A phenylalanine at the end of a helix, flanked by an arginine and a short hydrophobic loop, marks this site on bacterial large ribosomal subunit protein uL22. The binder is a helical miniprotein of 85 residues. All complexes here are modelled, so every binding outcome is a prediction, not a measurement.

Target sequence: MQSKAQAKWIRMSPRKVRRVVNEIRGKSCSEAVTILRFMPFSAAREVEKVLRSAMFNLINAEKAPISEDEANDLVVVEAYADQGPTLKRIQPRARGRAYPILKKSSHITVVVSDV

Starting binder: SMLELAMQYLDANPNILEVFQEWIEEEIEGMDKEELADLKEELGYQEEMFQELHAGAPEEYKEILQQLIELLQKYMAYIQRLINQ

Co-folded model of the target and the binder:
Amino acid sequence: MQSKAQAKWIRMSPRKVRRVVNEIRGKSCSEAVTILRFMPFSAAREVEKVLRSAMFNLINAEKAPISEDEANDLVVVEAYADQGPTLKRIQPRARGRAYPILKKSSHITVVVSDV
Amino acid sequence: SMLELAMQYLDANPNILEVFQEWIEEEIEGMDKEELADLKEELGYQEEMFQELHAGAPEEYKEILQQLIELLQKYMAYIQRLINQ
């Protein structure tokens, strides 16, 4: 059995998100949550939300739901970030000249499975 | 439990203080004031977690958890000084 969850349009660069998801790939969900909570990155909070969504899809399933203990034993079999749109933000500068700042975004995907 | 997993993680990572310091310093580099404020808020949530773990942990883990709390407090203060510049 497996579950997939995604978060799209996250205002974080894919590089920062990839640093986080690479640490949880191959871990049990309980191990992954602990790792994410030990990471001093805001991206870790976003990845944890996606991971928990994937787990809750199976806990709350209409057919054959699982317990929280069973969800904690699932393995993170896929975890990755895709590049989302890059937004231009205009920031005023001293001397009146404005310049754009590029703000990258990401789509985060996590898949958990009983393998 | 979260405490049991945290203790296993601390046992597996004896250099965790150095790792935390390196991670935080890498994150700060290049941040604007809005990003710094967001990071400070995240470190505050982590401190709350470490305070709860410290309160419940066996004596042999209290020193490292206290050191992690103090490291987070140091960097939150440093970040605030950067924001105030």

At the start, binder residues A6, Y9, L10, F20, M49 and F50 surround that phenylalanine, target F38. The binder's second and third helices cover the target's M39–P40–F41 loop, and its glutamates pair with nearby lysines and arginines. Each variant is made from the best design so far, the incumbent, and compared with it.

What does H54K do in the binder's third helix? The prediction is about the same, and the starting design remains the incumbent. Neither histidine nor lysine keeps a steady contact with the target, so the added positive charge has no evident partner.

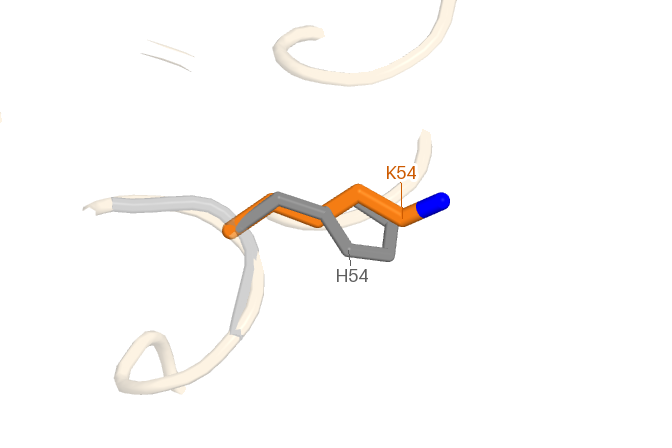
H54K, with the old side chain in gray laid onto the new pose and the new one in orange; target residues, blue in other close-ups, are too distant to appear. Here and below, any dashes link polar atoms that lie close in one sampled model; the text goes by what most predictions agree on, which may be fewer bonds.

How does I24Y fare in the second helix? It comes out level and is not kept. Isoleucine and tyrosine both rest against target P40. Binder W23 picks up a contact with target K16, but neither that nor the larger ring brings a net benefit.

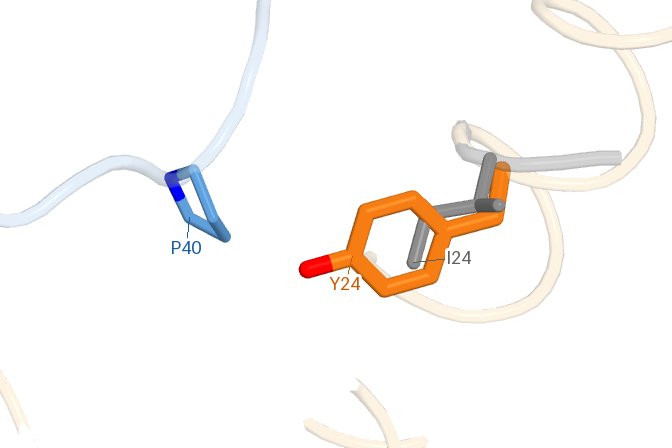
I24Y beside target P40, with the old binder laid onto the new pose.

What happens with Q46Y in the third helix? This variant comes out behind in the prediction, so Q46 stays. The glutamine hydrogen-bonds to the backbone of target R37, F38 and M39 and lies against P40. With tyrosine, the model yields no reliable pose. Losing those bonds may be the cost, but there are no trustworthy new contacts to check that against.

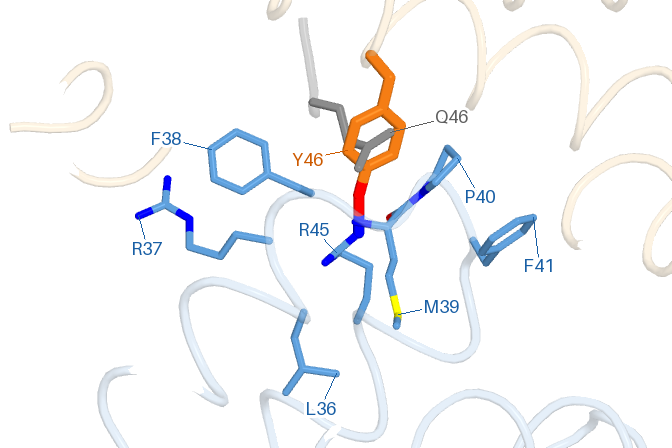
Q46Y with target residues L36 through F41 and R45.

Where does M49F, a turn further along, leave the design? Predicted affinity is much higher, and this variant becomes the incumbent. Like the methionine, binder F49 touches target R37 and F38. A flat, rigid ring probably fits the arginine and the target's own ring better than a flexible chain does. Elsewhere, binder I16 reaches target F38, and binder E27 gains a salt bridge to target R19.

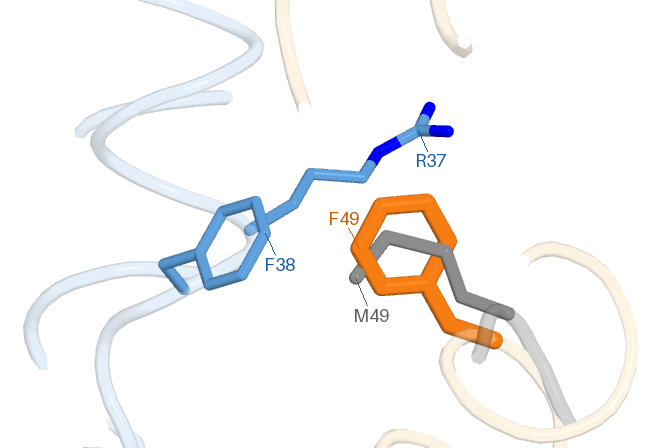
M49F against target R37 and F38.

How does Q46K compare? It ties with the incumbent and is set aside. In this background, the glutamine bonds to the backbone of target R37 and touches P40. Lysine bonds to the backbone of target L36, R37 and M39 while lying along R37 and M39. Its ammonium group suits the carbonyls exposed at a helix end, yet the extra bonds give no clear advantage.

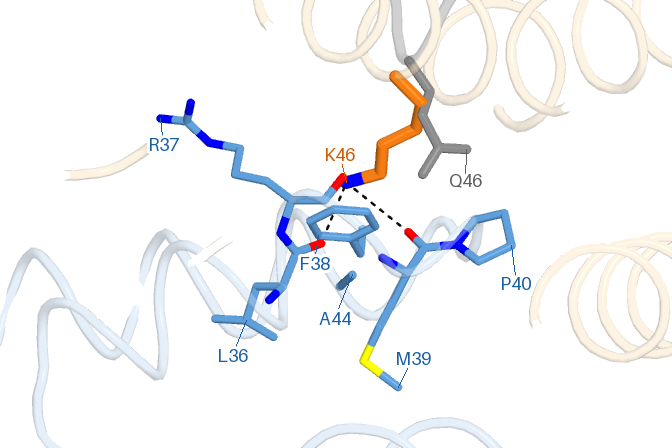
Q46K among target residues L36 through P40 and A44.

What comes of A6L in the first helix? Predicted affinity hardly moves, and alanine stays. Leucine keeps the contact with target F38 and extends to T34. Other contacts shift both ways: binder Y9 gains a hydrogen bond to target E23, for example, while binder I16 leaves target F38 and binder E27 loses its bridge to target R19. The gains and losses may cancel.

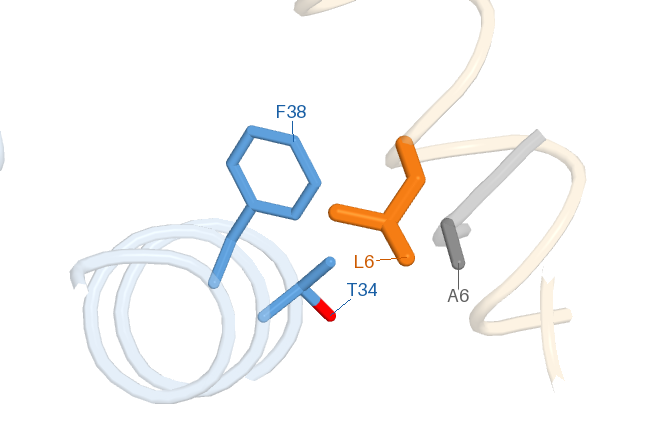
A6L near target T34 and F38.

What is the effect of E42V in the third helix? The variant is far superior by the score and takes over as incumbent. The glutamate lies against target R45 and forms a salt bridge with it. Valine gives up the bridge but nestles against both R45 and S42 of the target, and binder M2 gains a contact with target V33. A compact nonpolar group plausibly suits this spot better than a carboxylate, which is costly to strip of water.

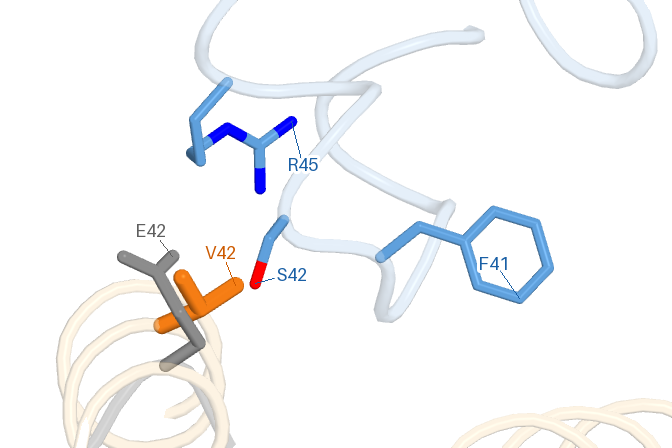
E42V with target F41, S42 and R45.

How does Q46K behave with V42 in place? Again the result is a draw, and Q46 remains. Backbone hydrogen bonds move from target R37 and F38 to L36 and M39, and the side chain leans on R37 instead of P40. Binder E27 also bonds to the backbone of target S42, and binder Y45 meets target R45, without an overall gain.

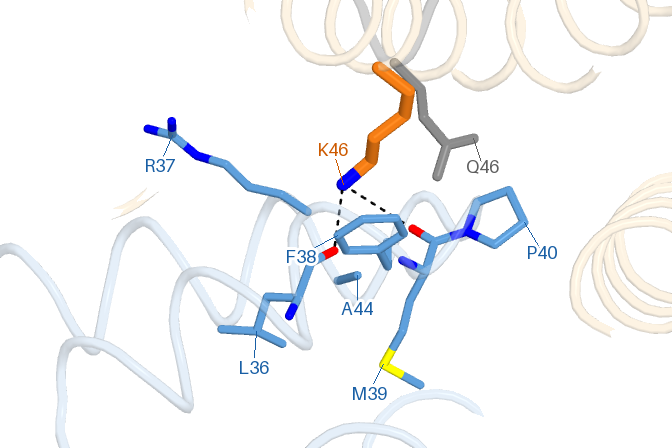
Q46K in the V42 background, with target L36 through P40 and A44.

What does L39Y change in the third helix? By the score, very little, so it is not adopted. Leucine only grazes target P40 and S42, whereas tyrosine donates a hydrogen bond to the backbone of P40. Binder E27 gains a salt bridge to target K16, but binder D32 loses one to target K103 and binder L43 comes away from target P40. Such losses may offset the new bonds.

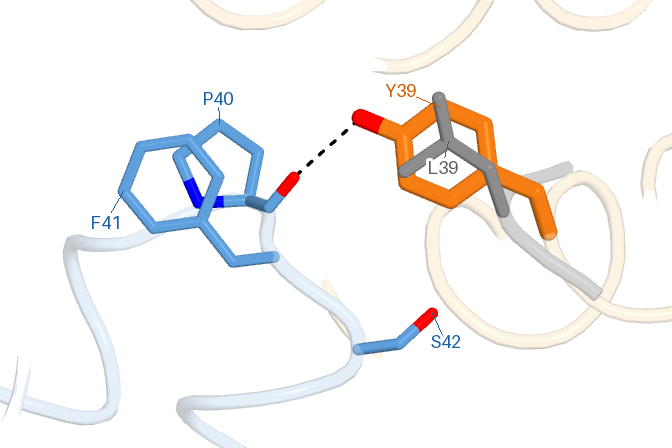
L39Y alongside target P40, F41 and S42.

How do A6E/Q46G/F49Y perform together? Predicted affinity is lower, and none is retained. Binder E6 touches target T34 as well as F38, and binder Y49 keeps the contacts with target R37 and F38. Glycine at 46, however, loses the glutamine's backbone bonds and its contact with target P40. That loss is a plausible cause, as are glycine's poor helix propensity and a new charge beside target F38, but the edits' effects cannot be separated.

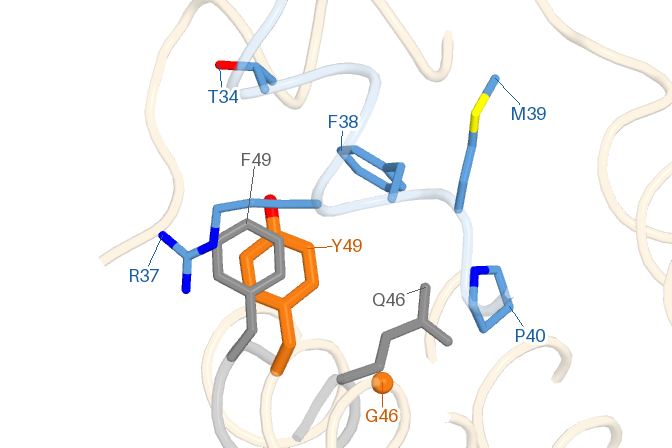
The Q46G/F49Y edits with target T34 and R37 through P40.

What follows from Y9A in the first helix? The variant is on a par with the incumbent, which keeps Y9. Tyrosine touches target I35 and F38, while alanine reaches only F38. Elsewhere, binder Y45 settles against target R45. The large ring at position 9 seems dispensable in this background.

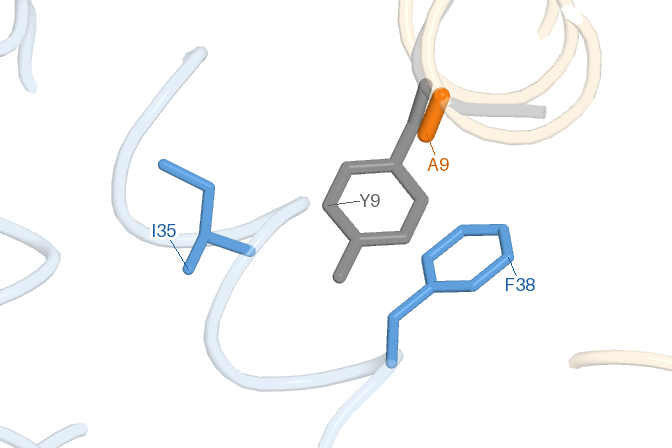
Y9A facing target I35 and F38.

What does L39Y/Y45E/Q46K do to the design? It comes out ahead in the prediction, and all three edits pass into the new incumbent. Where leucine made only glancing contact, binder Y39 bonds to the backbone of target P40 and rests on P40 and F41. Binder Y45 had no steady partner, but E45 forms a salt bridge with target R45, as does binder D38. Binder K46 bonds to the backbone of target L36, R37 and M39, in place of glutamine's bonds to R37 and F38.

L39Y and Q46K each make little difference alone, which points to Y45E or to cooperation among these third-helix edits. No variant tests Y45E by itself, so the credit belongs to the set.

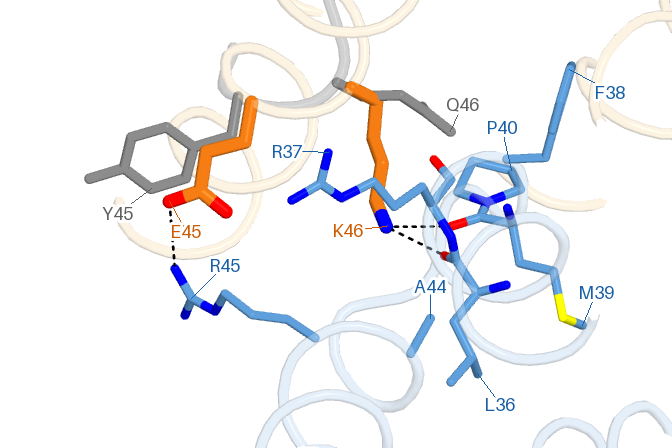
The Y45E/Q46K edits with target L36 through P40, A44 and R45.

How does K46R measure up? The two designs are about equal by the score, and lysine stays. Arginine bonds to the same backbone at target L36, R37 and M39 and likewise lies against R37. Either long, positively charged donor appears to serve.

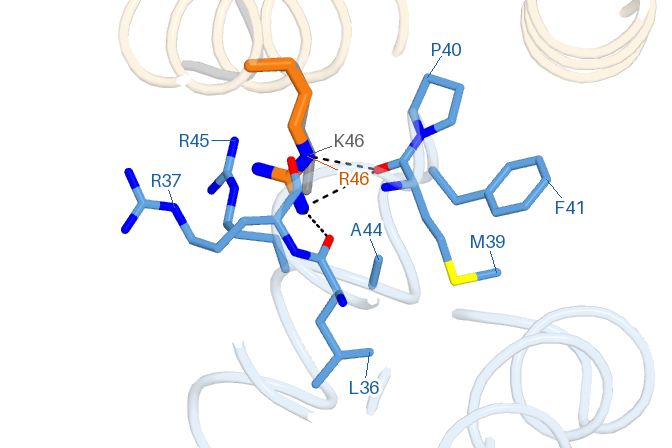
K46R surrounded by target L36, R37, M39, P40, F41, A44 and R45.

What results from F49W? Predicted affinity is essentially unchanged, so F49 is retained. Tryptophan covers target R37 and F38 just as phenylalanine does. Binder K46 shifts its packing from target R37 to M39 and P40, and binder L53 loses touch with target F38. The larger ring seems to be accommodated without adding anything.

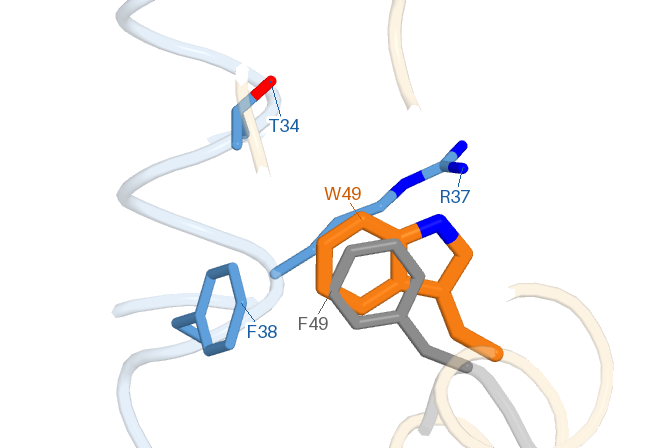
F49W with target T34, R37 and F38.

Where does K46Y stand? It finishes even in the prediction, and the incumbent keeps K46. Tyrosine preserves the backbone bonds to target L36 and M39, drops the one to R37, and lies against target R37, M39, P40 and R45. Among other shifts, binder D38 loses its bridge to target R45. Tyrosine here falls behind in the starting design, so its effect apparently depends on the surrounding binder residues.

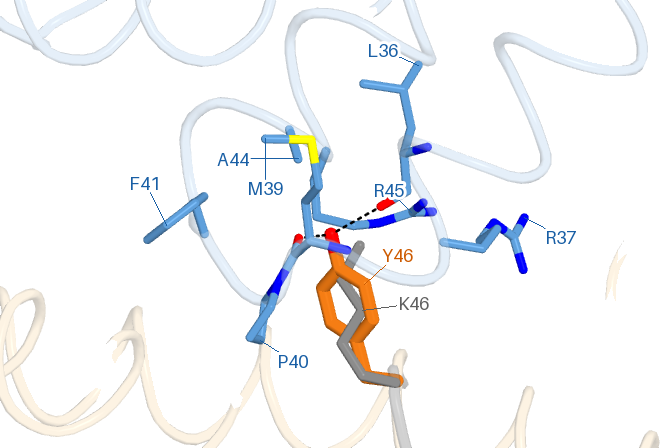
K46Y amid target L36, R37, M39, P40, F41, A44 and R45.

What difference does L5Y make in the first helix? Next to none by the score, and leucine remains. Both side chains lie on target S30, E31 and T34. Tyrosine adds a hydrogen bond to target S28, which may be worth little more than the bonds to water it replaces.

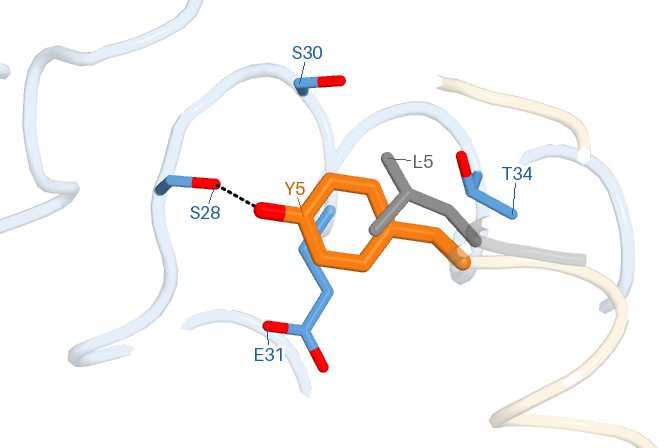
L5Y near target S28, S30, E31 and T34.

How does Y9F turn out? It matches the incumbent in the prediction and is not taken up. Phenylalanine makes the same contacts as tyrosine with target I35 and F38. The hydroxyl appears unimportant, in keeping with the tolerance for alanine here.

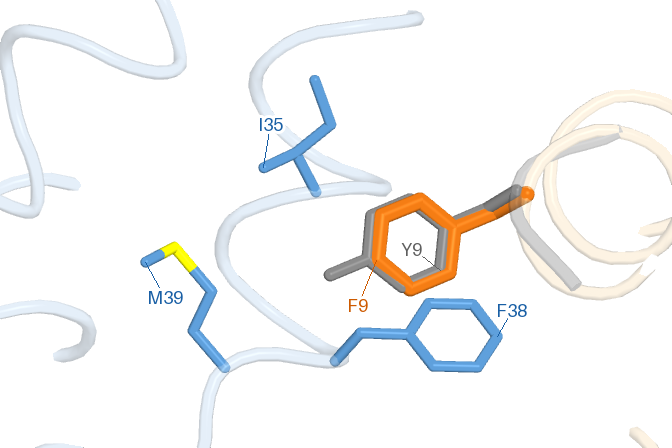
Y9F beside target I35, F38 and M39.

The best design overall carries L39Y/E42V/Y45E/Q46K/M49F, all in the third helix. Its predicted affinity is far higher than that of the start, and its interface is modelled with confidence.

Final binder: SMLELAMQYLDANPNILEVFQEWIEEEIEGMDKEELADYKEVLGEKEEFFQELHAGAPEEYKEILQQLIELLQKYMAYIQRLINQ

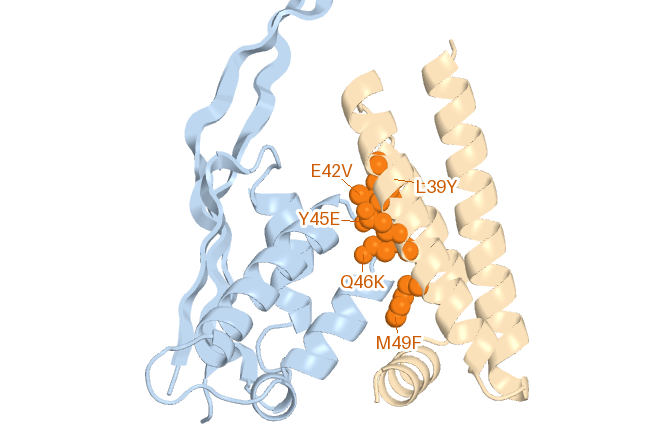
The whole final complex, with the target pale blue, the binder pale orange and the side chains that differ from the start as orange spheres.

Against this target, the predictions favor a hydrophobic pocket around target F38, built from binder positions 6, 9, 10, 16, 20, 49, 50 and 53. The clearest preference in that pocket is an aromatic ring at 49, against target R37 and F38, where phenylalanine is enough. At binder position 42, they strongly favor compact, nonpolar valine over glutamate, even next to target R45.

They also favor, as a set, a binder tyrosine at 39 reaching the backbone of target P40, a glutamate at 45 facing target R45, and a lysine at 46 donating hydrogen bonds to the end of the target helix. In that setting, arginine or tyrosine at 46 does about as well. Around the edge, acidic binder residues 26, 27, 32, 35 and 38 meet the target's lysines and arginines, though no variant tests them.

Both setbacks involve binder position 46, one alongside other edits, so the predictions counsel against giving up its backbone bonds or assuming that a residue tolerated there in one background suits another. They give no reward for extra bulk alone at binder positions 5, 6 and 24.